# Nanobody changes against a Streptomyces reductase domain

The target is the pyrroline-5-carboxylate reductase catalytic N-terminal domain-containing protein from *Streptomyces*. The binder is a nanobody, a single antibody domain that reaches its target mainly through three loops, CDR1 to CDR3. Both chains are numbered sequentially as shown, not by an antibody scheme.

Target sequence: MSTVAVLGTGIVGITLATGFARAGHTVLVGSGHPDRPQEALSGTGVRVVAHADAAGAADVVFNATPGEVAAQFLGGLAAALRGRVLADVSNAAVRGPDGFPTGPLDPNTSVAEEIQRALPDTRVVKTLNTMDQRVMTDPSVLPTPPTAFLAGDDPTAKAAVSALLHDVGWHNDWLLDLGPLTAARALESSYVMLGPIIQRYGFAPFSLAIAH

Starting binder sequence: QVQLVESGGGSVQAGGSLRLSCAASGNNFSEFVYGWFRQGPGKEREGVASISVYFRSPYYTDSVKGRFTISQDNAKNTIYLQMNSLKPEDTAMYFCAGRPLRKRGGLTPEDYDYWGRGTQVTVSS

Co-folded model of the target and the binder:
Amino acid sequence: MSTVAVLGTGIVGITLATGFARAGHTVLVGSGHPDRPQEALSGTGVRVVAHADAAGAADVVFNATPGEVAAQFLGGLAAALRGRVLADVSNAAVRGPDGFPTGPLDPNTSVAEEIQRALPDTRVVKTLNTMDQRVMTDPSVLPTPPTAFLAGDDPTAKAAVSALLHDVGWHNDWLLDLGPLTAARALESSYVMLGPIIQRYGFAPFSLAIAH
Amino acid sequence: QVQLVESGGGSVQAGGSLRLSCAASGNNFSEFVYGWFRQGPGKEREGVASISVYFRSPYYTDSVKGRFTISQDNAKNTIYLQMNSLKPEDTAMYFCAGRPLRKRGGLTPEDYDYWGRGTQVTVSS
């Protein structure tokens, strides 16, 4: 049993928080408006607190805030995040007039690497960014085994994140450690594929997977 | 049935600001792209800005970049257009339009399936 923080109250944040609470973890959701009711969390046992309080109390912190602003936002939480494991699940992209992502913001870096640069004392892991949010805490919803990739420079941080993923239904054979945090560039670039995937298959749950 | 209802139009002096709202109903809000279009006197309807709600992805035509901001409020199923530094040439009837995201398209009237009735914006010199 761990204390898990989830930063952000969008659909990804709500999905992660409810999934970890259902698995028996103590869950804190960080919000810019912690006094505002969150109907989607009603009955889950999840508590909503200020971002710094959630981050400072947790064994593992998930970033579910927009990737375009994540490094600046999380940089403001440096004191609360010192020494902690931070799992970044966010995406960011350049987008065209049709609303679809067309490429990374900067191909020579990644959101995860910018977070790590802003937070040198935090142990950053990139994961869960290559799937529909419904798969993140319920991979068995898919008929074919999905893959959850991990990238990060701290092996014990990746192990801590992997243990939490196991608790929400990820089999060890479905986890793939890509090595250093620089692998996040490839993971984040794959976001461009989501537009064509949605056009072809609709809004059903989906995930990337390694066939092998 | 999809319905789009605009509000927030009015008259303002050049350099002023207005905020338009578009309330959507009868659809899955997150699965649509919403666009703002405008039609000035004697002109064809033209795109202004769009937003893919699922991707939170705004797009702007060159004539409004830096002056207009499109945004979304998922709790209210509403799209906003914040119009700053308004010019007389921005005078037009402004329309909210919607299309399903999976029916890929650009910011042109032909690519949008659902339309509001419009709201008038008048910018005086």

The site combines a target loop, Arg95 to Phe100, with a helix carrying Leu194, Ile198, Gln199 and Arg200, and the adjoining Gly202 and Phe203. Its surface is partly greasy (Phe100, Leu194, Ile198, Phe203) and partly charged (Arg95, Asp98). In the starting design, binder Phe55 sat among Phe100, Leu194 and Ile198, while binder Arg104 formed a salt bridge with Asp98.

All structures and binding effects described here were computed from models; none was measured. Each step was compared with the working design, meaning the best-ranked design up to that point.

## 1. Y54W

Changing Tyr54 in CDR2 to tryptophan ranked better, and Trp54 entered the working design. Tyr54 had packed against the target's Ile198 and Phe203; Trp54 kept only Phe203. Elsewhere, binder Phe55 gained Gly99 and the Arg102 side chain gained a hydrogen bond to the backbone of Arg200, while Ser52 lost Gly99 and Arg99 lost a hydrogen bond to the backbone of Asp98. These mixed gains and losses do not clearly explain the result.

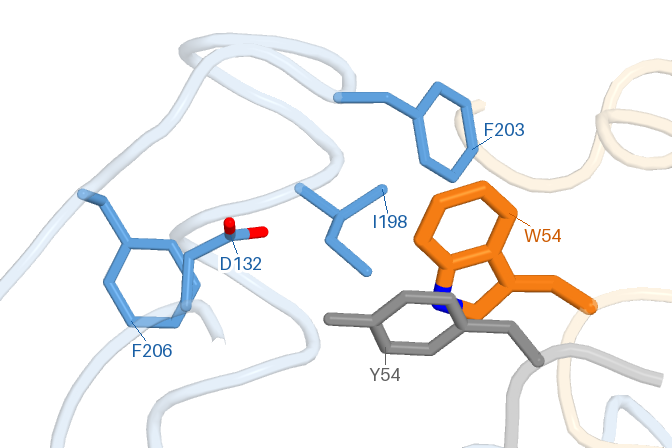
Close-up of Y54W, with the old side chain in gray, the new one in orange and target residues, including Ile198 and Phe203, in blue. Only one of the repeated predictions is pictured each time, with dashes for its possible hydrogen bonds; the text goes by what most predictions agree on, which may be fewer bonds.

## 2. L101Y

Replacing Leu101 in CDR3 with tyrosine ranked worse, so leucine stayed. Leu101 had packed on the target's Phe100 and Phe203. Tyr101 kept both, added Ile198 and made a side-chain hydrogen bond to that residue's backbone. Neighboring Arg102, however, lost its packing on Gly202 and Phe203. The bulkier side chain may have cost more at Arg102 than it earned for itself.

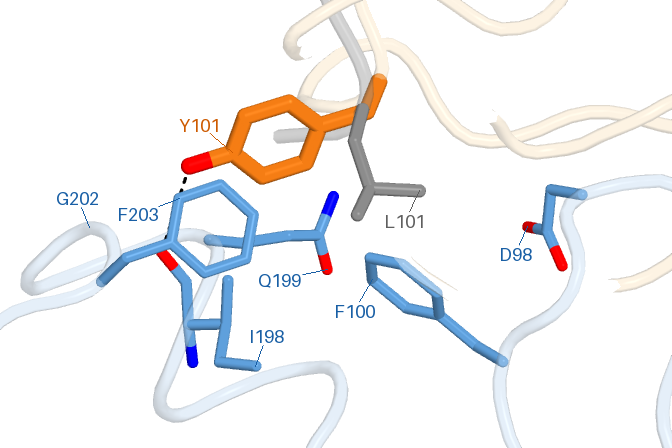
Close-up of L101Y beside target residues Phe100, Ile198 and Phe203.

## 3. E31D, F55M and S57A

These three changes, one in CDR1 and two in CDR2, were made together, and the set was predicted to bind more weakly; the working design was kept. Asp31 still packed on the target's Phe203, as Glu31 had. Ala57 packed on Gly99, where Ser57 had made only marginal contact with Arg95 and Gly99. Met55 held Gly99 and Phe100 but lost Phe55's contacts with Arg95, Pro101 and Leu194. That was the largest visible loss, though the set cannot show which change was responsible.

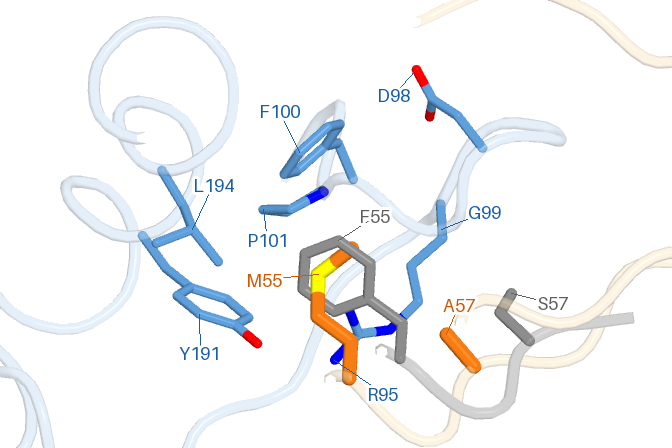
Close-up of F55M and S57A near target residues Arg95, Gly99, Phe100 and Leu194.

## 4. W54V

Valine in place of Trp54 was computed to be strongly unfavorable, and tryptophan was retained. Trp54 had packed on the target's Phe203; the model could not place Val54 reliably. A likely reason is that valine is small and has no aromatic ring to set against Phe203.

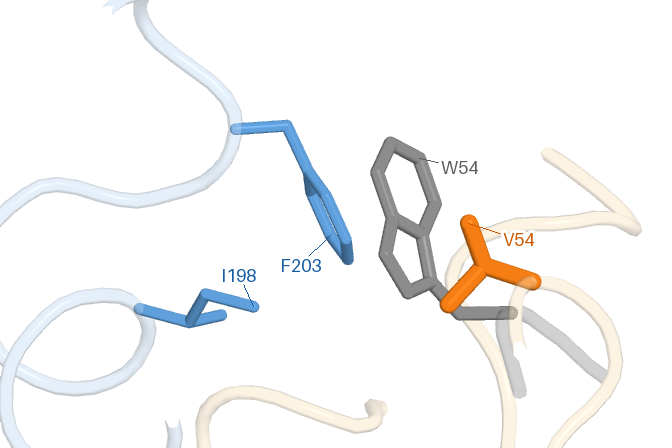
Close-up of W54V with target residues Ile198 and Phe203.

## 5. F55Y

Tyrosine at position 55, which adds a single hydroxyl to phenylalanine, ranked far worse, and Phe55 remained. The old side chain had touched the target's Arg95, Gly99, Phe100, Pro101 and Leu194; the new one kept only Phe100 and Leu194. Binder Arg102 also lost its packing on Phe203. The added polar group probably suits this largely greasy spot poorly.

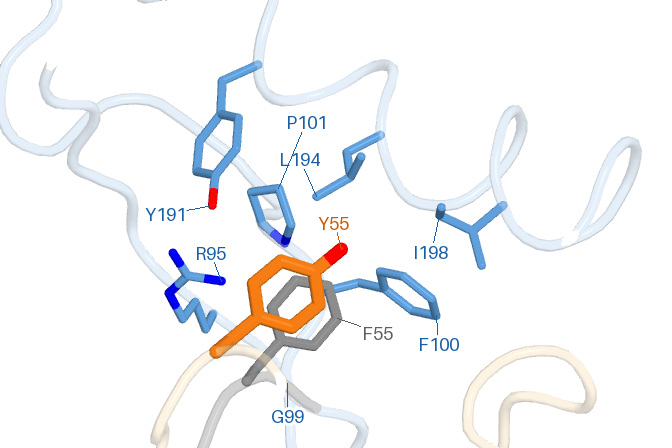
Close-up of F55Y among target residues Arg95, Gly99, Phe100, Pro101 and Leu194.

## 6. W54F

Exchanging Trp54 for phenylalanine was predicted to be harmless: the two ranked about the same, and the working design kept tryptophan. Phe54 still packed on the target's Phe203 and also reached Ile198. Both side chains are aromatic and greasy, which may be why one could stand in for the other.

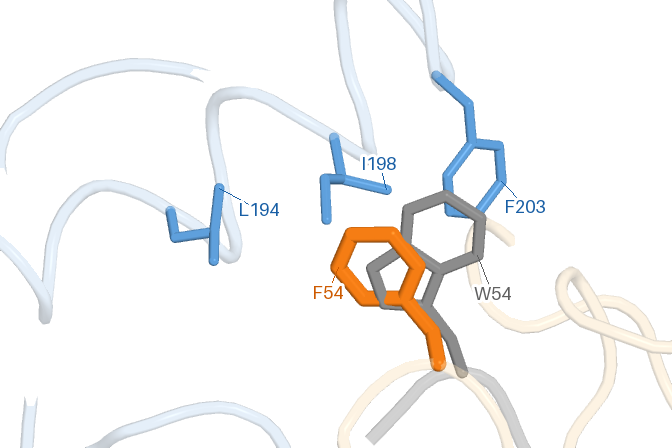
Close-up of W54F with target residues Leu194, Ile198 and Phe203.

## 7. K103R

Arginine for Lys103 in CDR3 made essentially no difference to the ranking, and lysine was kept. Either side chain came only marginally near the target's Gln199. The change also preserves the positive charge, so little was altered where the two proteins meet.

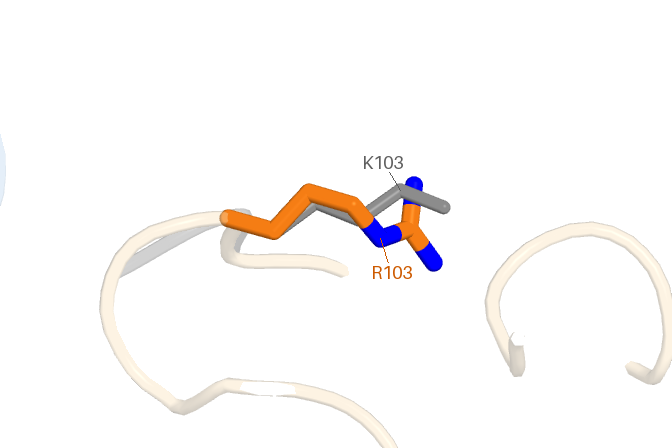
Close-up of K103R, where no target residue lies close enough to be drawn.

## 8. G106D

Aspartate in place of Gly106, also in CDR3, was computed to be neutral, and glycine stayed. Both residues only grazed the target's Pro97. The new negative charge gained no recorded partner on the target, which fits the lack of any clear effect.

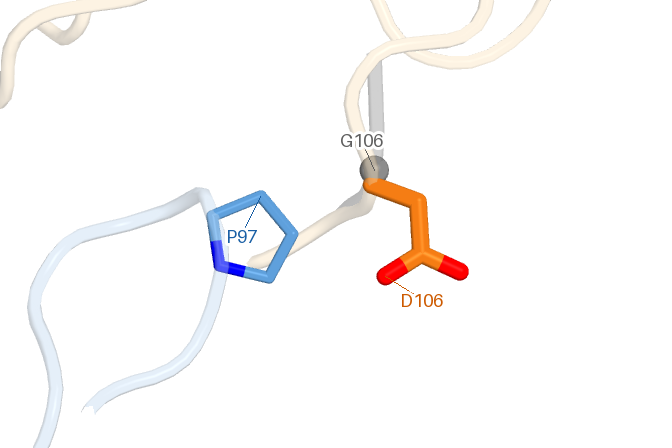
Close-up of G106D beside target residue Pro97.

## 9. W54Y, L101I and R102Y

Made together, these changes substantially underperformed the working design in silico, and none was carried forward. Tyr54 looked well placed, with a hydrogen bond to the target's Asp132 and packing on Ile198 and Phe203. Ile101 kept Phe100 but lost Phe203. Arg102 had used its side chain to hydrogen-bond to the backbones of Ile198, Gln199 and Arg200; Tyr102 made none of these bonds, keeping only packing on Ile198 and Gly202. Their loss is a plausible cause, but the changes were not separated.

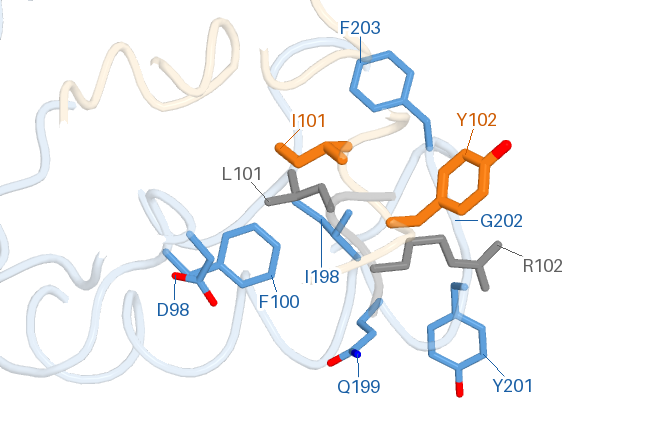
Close-up of L101I and R102Y near target residues Phe100, Ile198, Gln199, Gly202 and Phe203.

## 10. R99Y

Tyrosine for Arg99 in CDR3 ranked better, and Tyr99 joined Trp54 in the working design. The contacts do not explain why. Both side chains lay only at the edge of the target's Asp98. Nearby, binder Val33 began to pack on Asp98, while the Arg102 side chain lost its hydrogen bond to the backbone of Arg200. At least here, a positive charge near Asp98 did not appear to be essential.

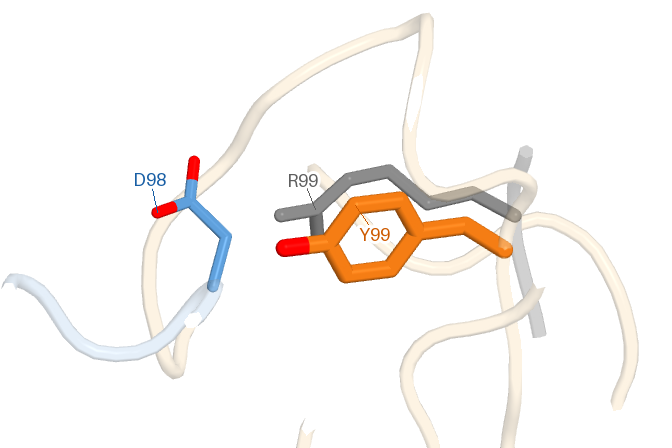
Close-up of R99Y beside target residue Asp98.

## 11. P58A, R104P and L107G

This set, one change in CDR2 and two in CDR3, was predicted to be severely harmful, and the working design stood. Position 58 had no steady target contact before or after. Leu107 had lightly touched the target's Pro97, and Gly107 did not. Arg104 had formed a salt bridge with Asp98 and packed on Phe100 and Gln199; Pro104 only skimmed Gln199. Arg102 also lost its hydrogen bonds to Ile198 and Gln199. The damage was broad, and no single change can be blamed.

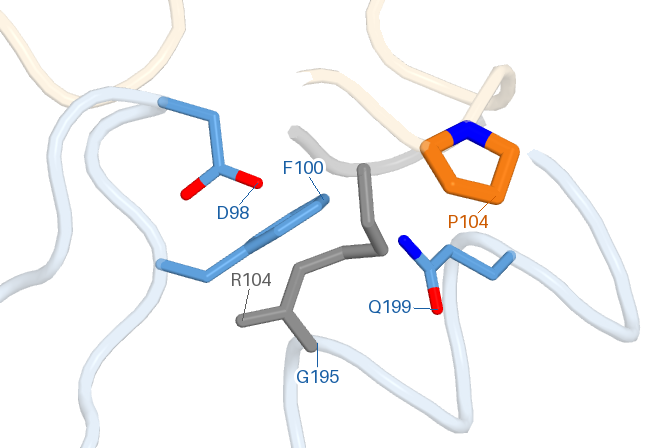
Close-up of R104P near target residues Asp98, Phe100 and Gln199.

## 12. L107N

Asparagine for Leu107 left the ranking about the same, so leucine was kept. Leu107 made slight contact with the target's Pro97, whereas Asn107 packed on it more definitely. That small gain brought no visible benefit, which suggests that this edge of the interface contributes little.

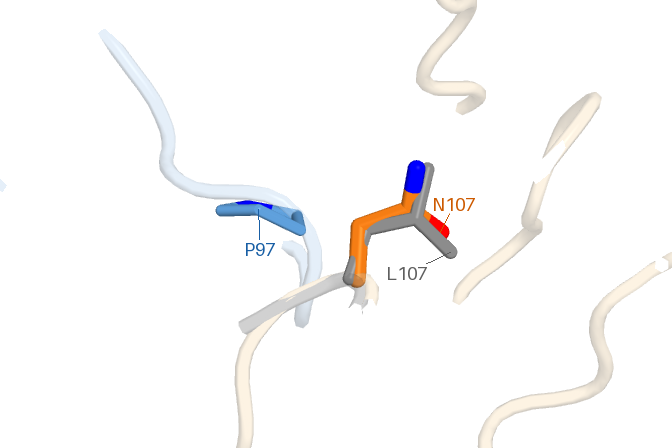
Close-up of L107N beside target residue Pro97.

## 13. Y99S

Serine in place of Tyr99 ranked far worse, and tyrosine remained. Tyr99 had only a marginal contact with the target's Asp98, but Ser99 could not be positioned with confidence at all. Serine is much smaller, so bulk may matter here even though the recorded contacts are few.

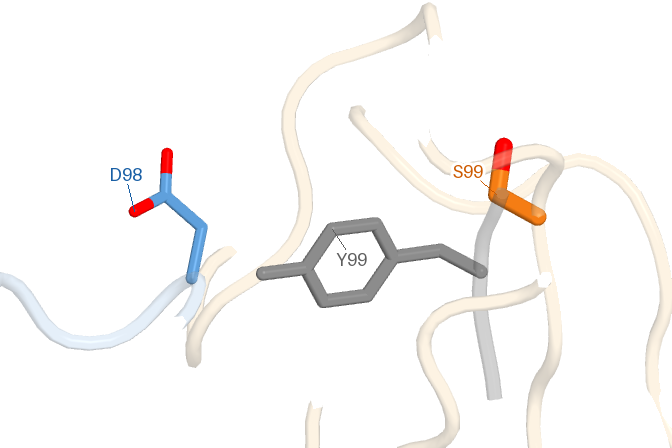
Close-up of Y99S beside target residue Asp98.

## 14. F55R, R102Y and K103R

Together these changes were predicted to bind much more weakly, and all three were dropped. Arg55 kept the target's Phe100, lost Gly99 and Leu194, and came close to Arg95, which carries the same charge. Tyr102 lost the hydrogen bonds of Arg102 and merely brushed Gln199. K103R had been neutral alone in an earlier background, so the other two changes are likelier causes, but their shares cannot be separated.

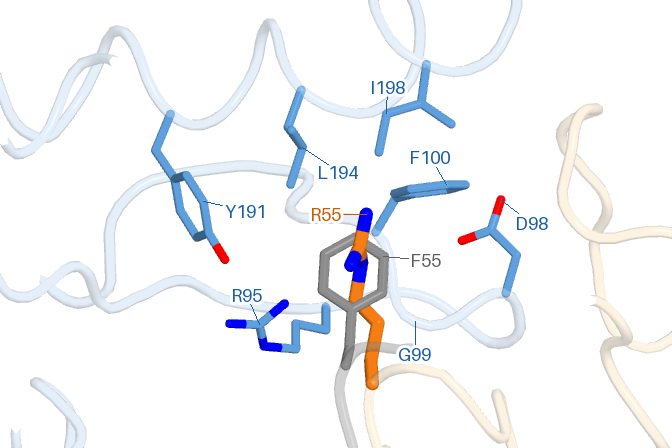
Close-up of F55R near target residues Arg95, Gly99, Phe100 and Leu194.

## 15. Y59F, R104D and G105H

As a set, these changes ranked far worse, leaving the working design unchanged. Tyr59 had packed on the target's Pro97, Arg104 had bridged to Asp98, and the backbone of Gly105 had hydrogen-bonded to Asp98. None of the three replacements could be placed reliably. Asp104 would bring a negative charge toward the like-charged Asp98, a probable contributor, though the set does not isolate it.

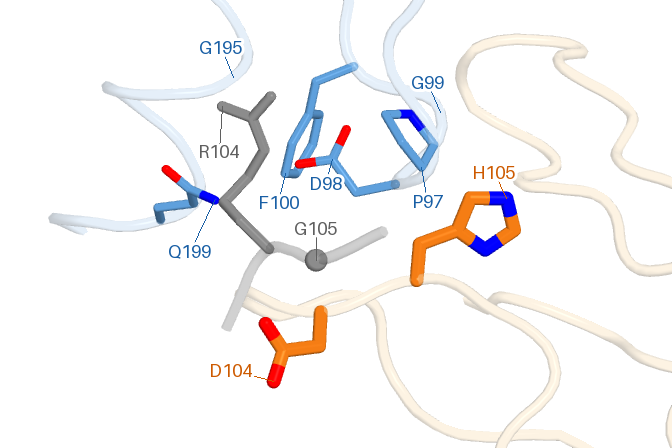
Close-up of R104D and G105H near target residues Pro97, Asp98, Phe100 and Gln199.

## 16. W54Y, F55L and R104G

This combination outperformed the working design in silico, and all three changes were adopted. Tyr54 hydrogen-bonded to the target's Asp132 and packed on Ile198 and Phe203. Leu55 kept Gly99 and Phe100 but lost Leu194. Gly104 gave up the salt bridge with Asp98, leaving only slight contacts. Elsewhere, Leu101 gained Ile198, the Arg102 side chain regained the backbone of Arg200, and the Lys103 backbone bonded to Gln199. These gains may have offset the lost salt bridge, but credit belongs to the set.

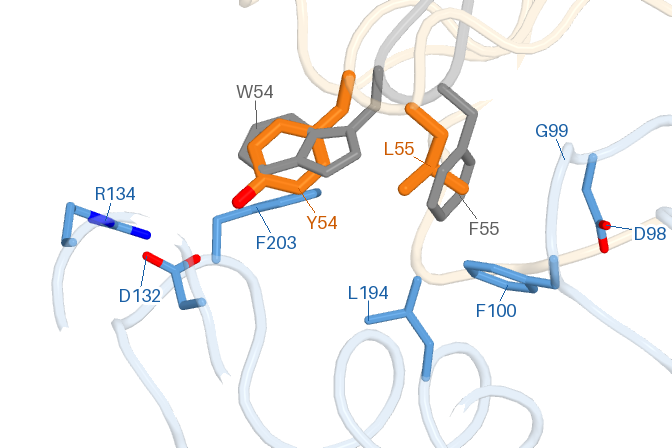
Close-up of W54Y and F55L near target residues Gly99, Phe100, Asp132, Leu194 and Phe203.

## The final design

The design from step 16 was the overall best and ranked far better than the start. It differs from the start by F55L, R99Y and R104G; position 54 had returned to its original tyrosine.

Final binder sequence: QVQLVESGGGSVQAGGSLRLSCAASGNNFSEFVYGWFRQGPGKEREGVASISVYLRSPYYTDSVKGRFTISQDNAKNTIYLQMNSLKPEDTAMYFCAGYPLRKGGGLTPEDYDYWGRGTQVTVSS

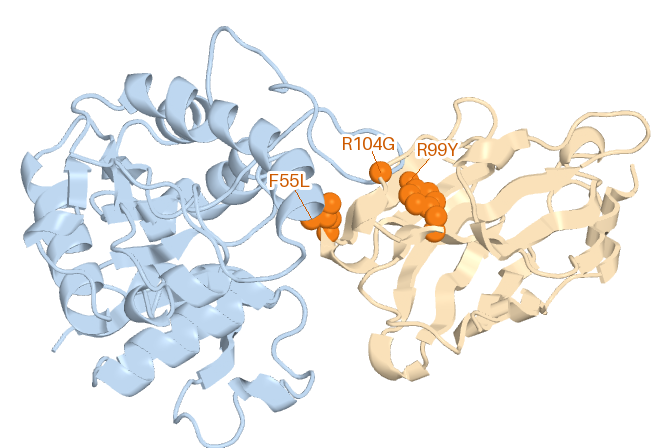
The whole final complex, with the target in pale blue, the binder in pale orange and the side chains that differ from the start as orange spheres.

## What this target wants from a binder

The predictions favor an aromatic side chain at position 54, facing the target's Phe203. Tyrosine, tryptophan and phenylalanine all served, while valine did not. Position 55 favors a greasy side chain against Phe100: phenylalanine worked, as did leucine within a set. Tyrosine there was harmful by itself, and methionine and arginine appeared only in sets that lost.

In CDR3, leucine is the best-supported choice at position 101, next to Phe100 and Phe203. Arg102 appears valuable for its hydrogen bonds to the target helix's backbone; both sets replacing it with tyrosine failed, though neither isolated it. Position 99 favored tyrosine over arginine and strongly disfavored serine, for reasons the contacts leave open.

Position 104 needs more caution. Glycine was accepted in a winning set, so the salt bridge to Asp98 seems dispensable in that context, while proline and aspartate appeared only in losing sets. Positions 103, 106 and 107 tolerated the single changes K103R, G106D and L107N, and so offer room for variation but little expected gain. The main things to avoid are a small side chain at 54 or 99, added polarity at 55, and, more tentatively, the loss of Arg102.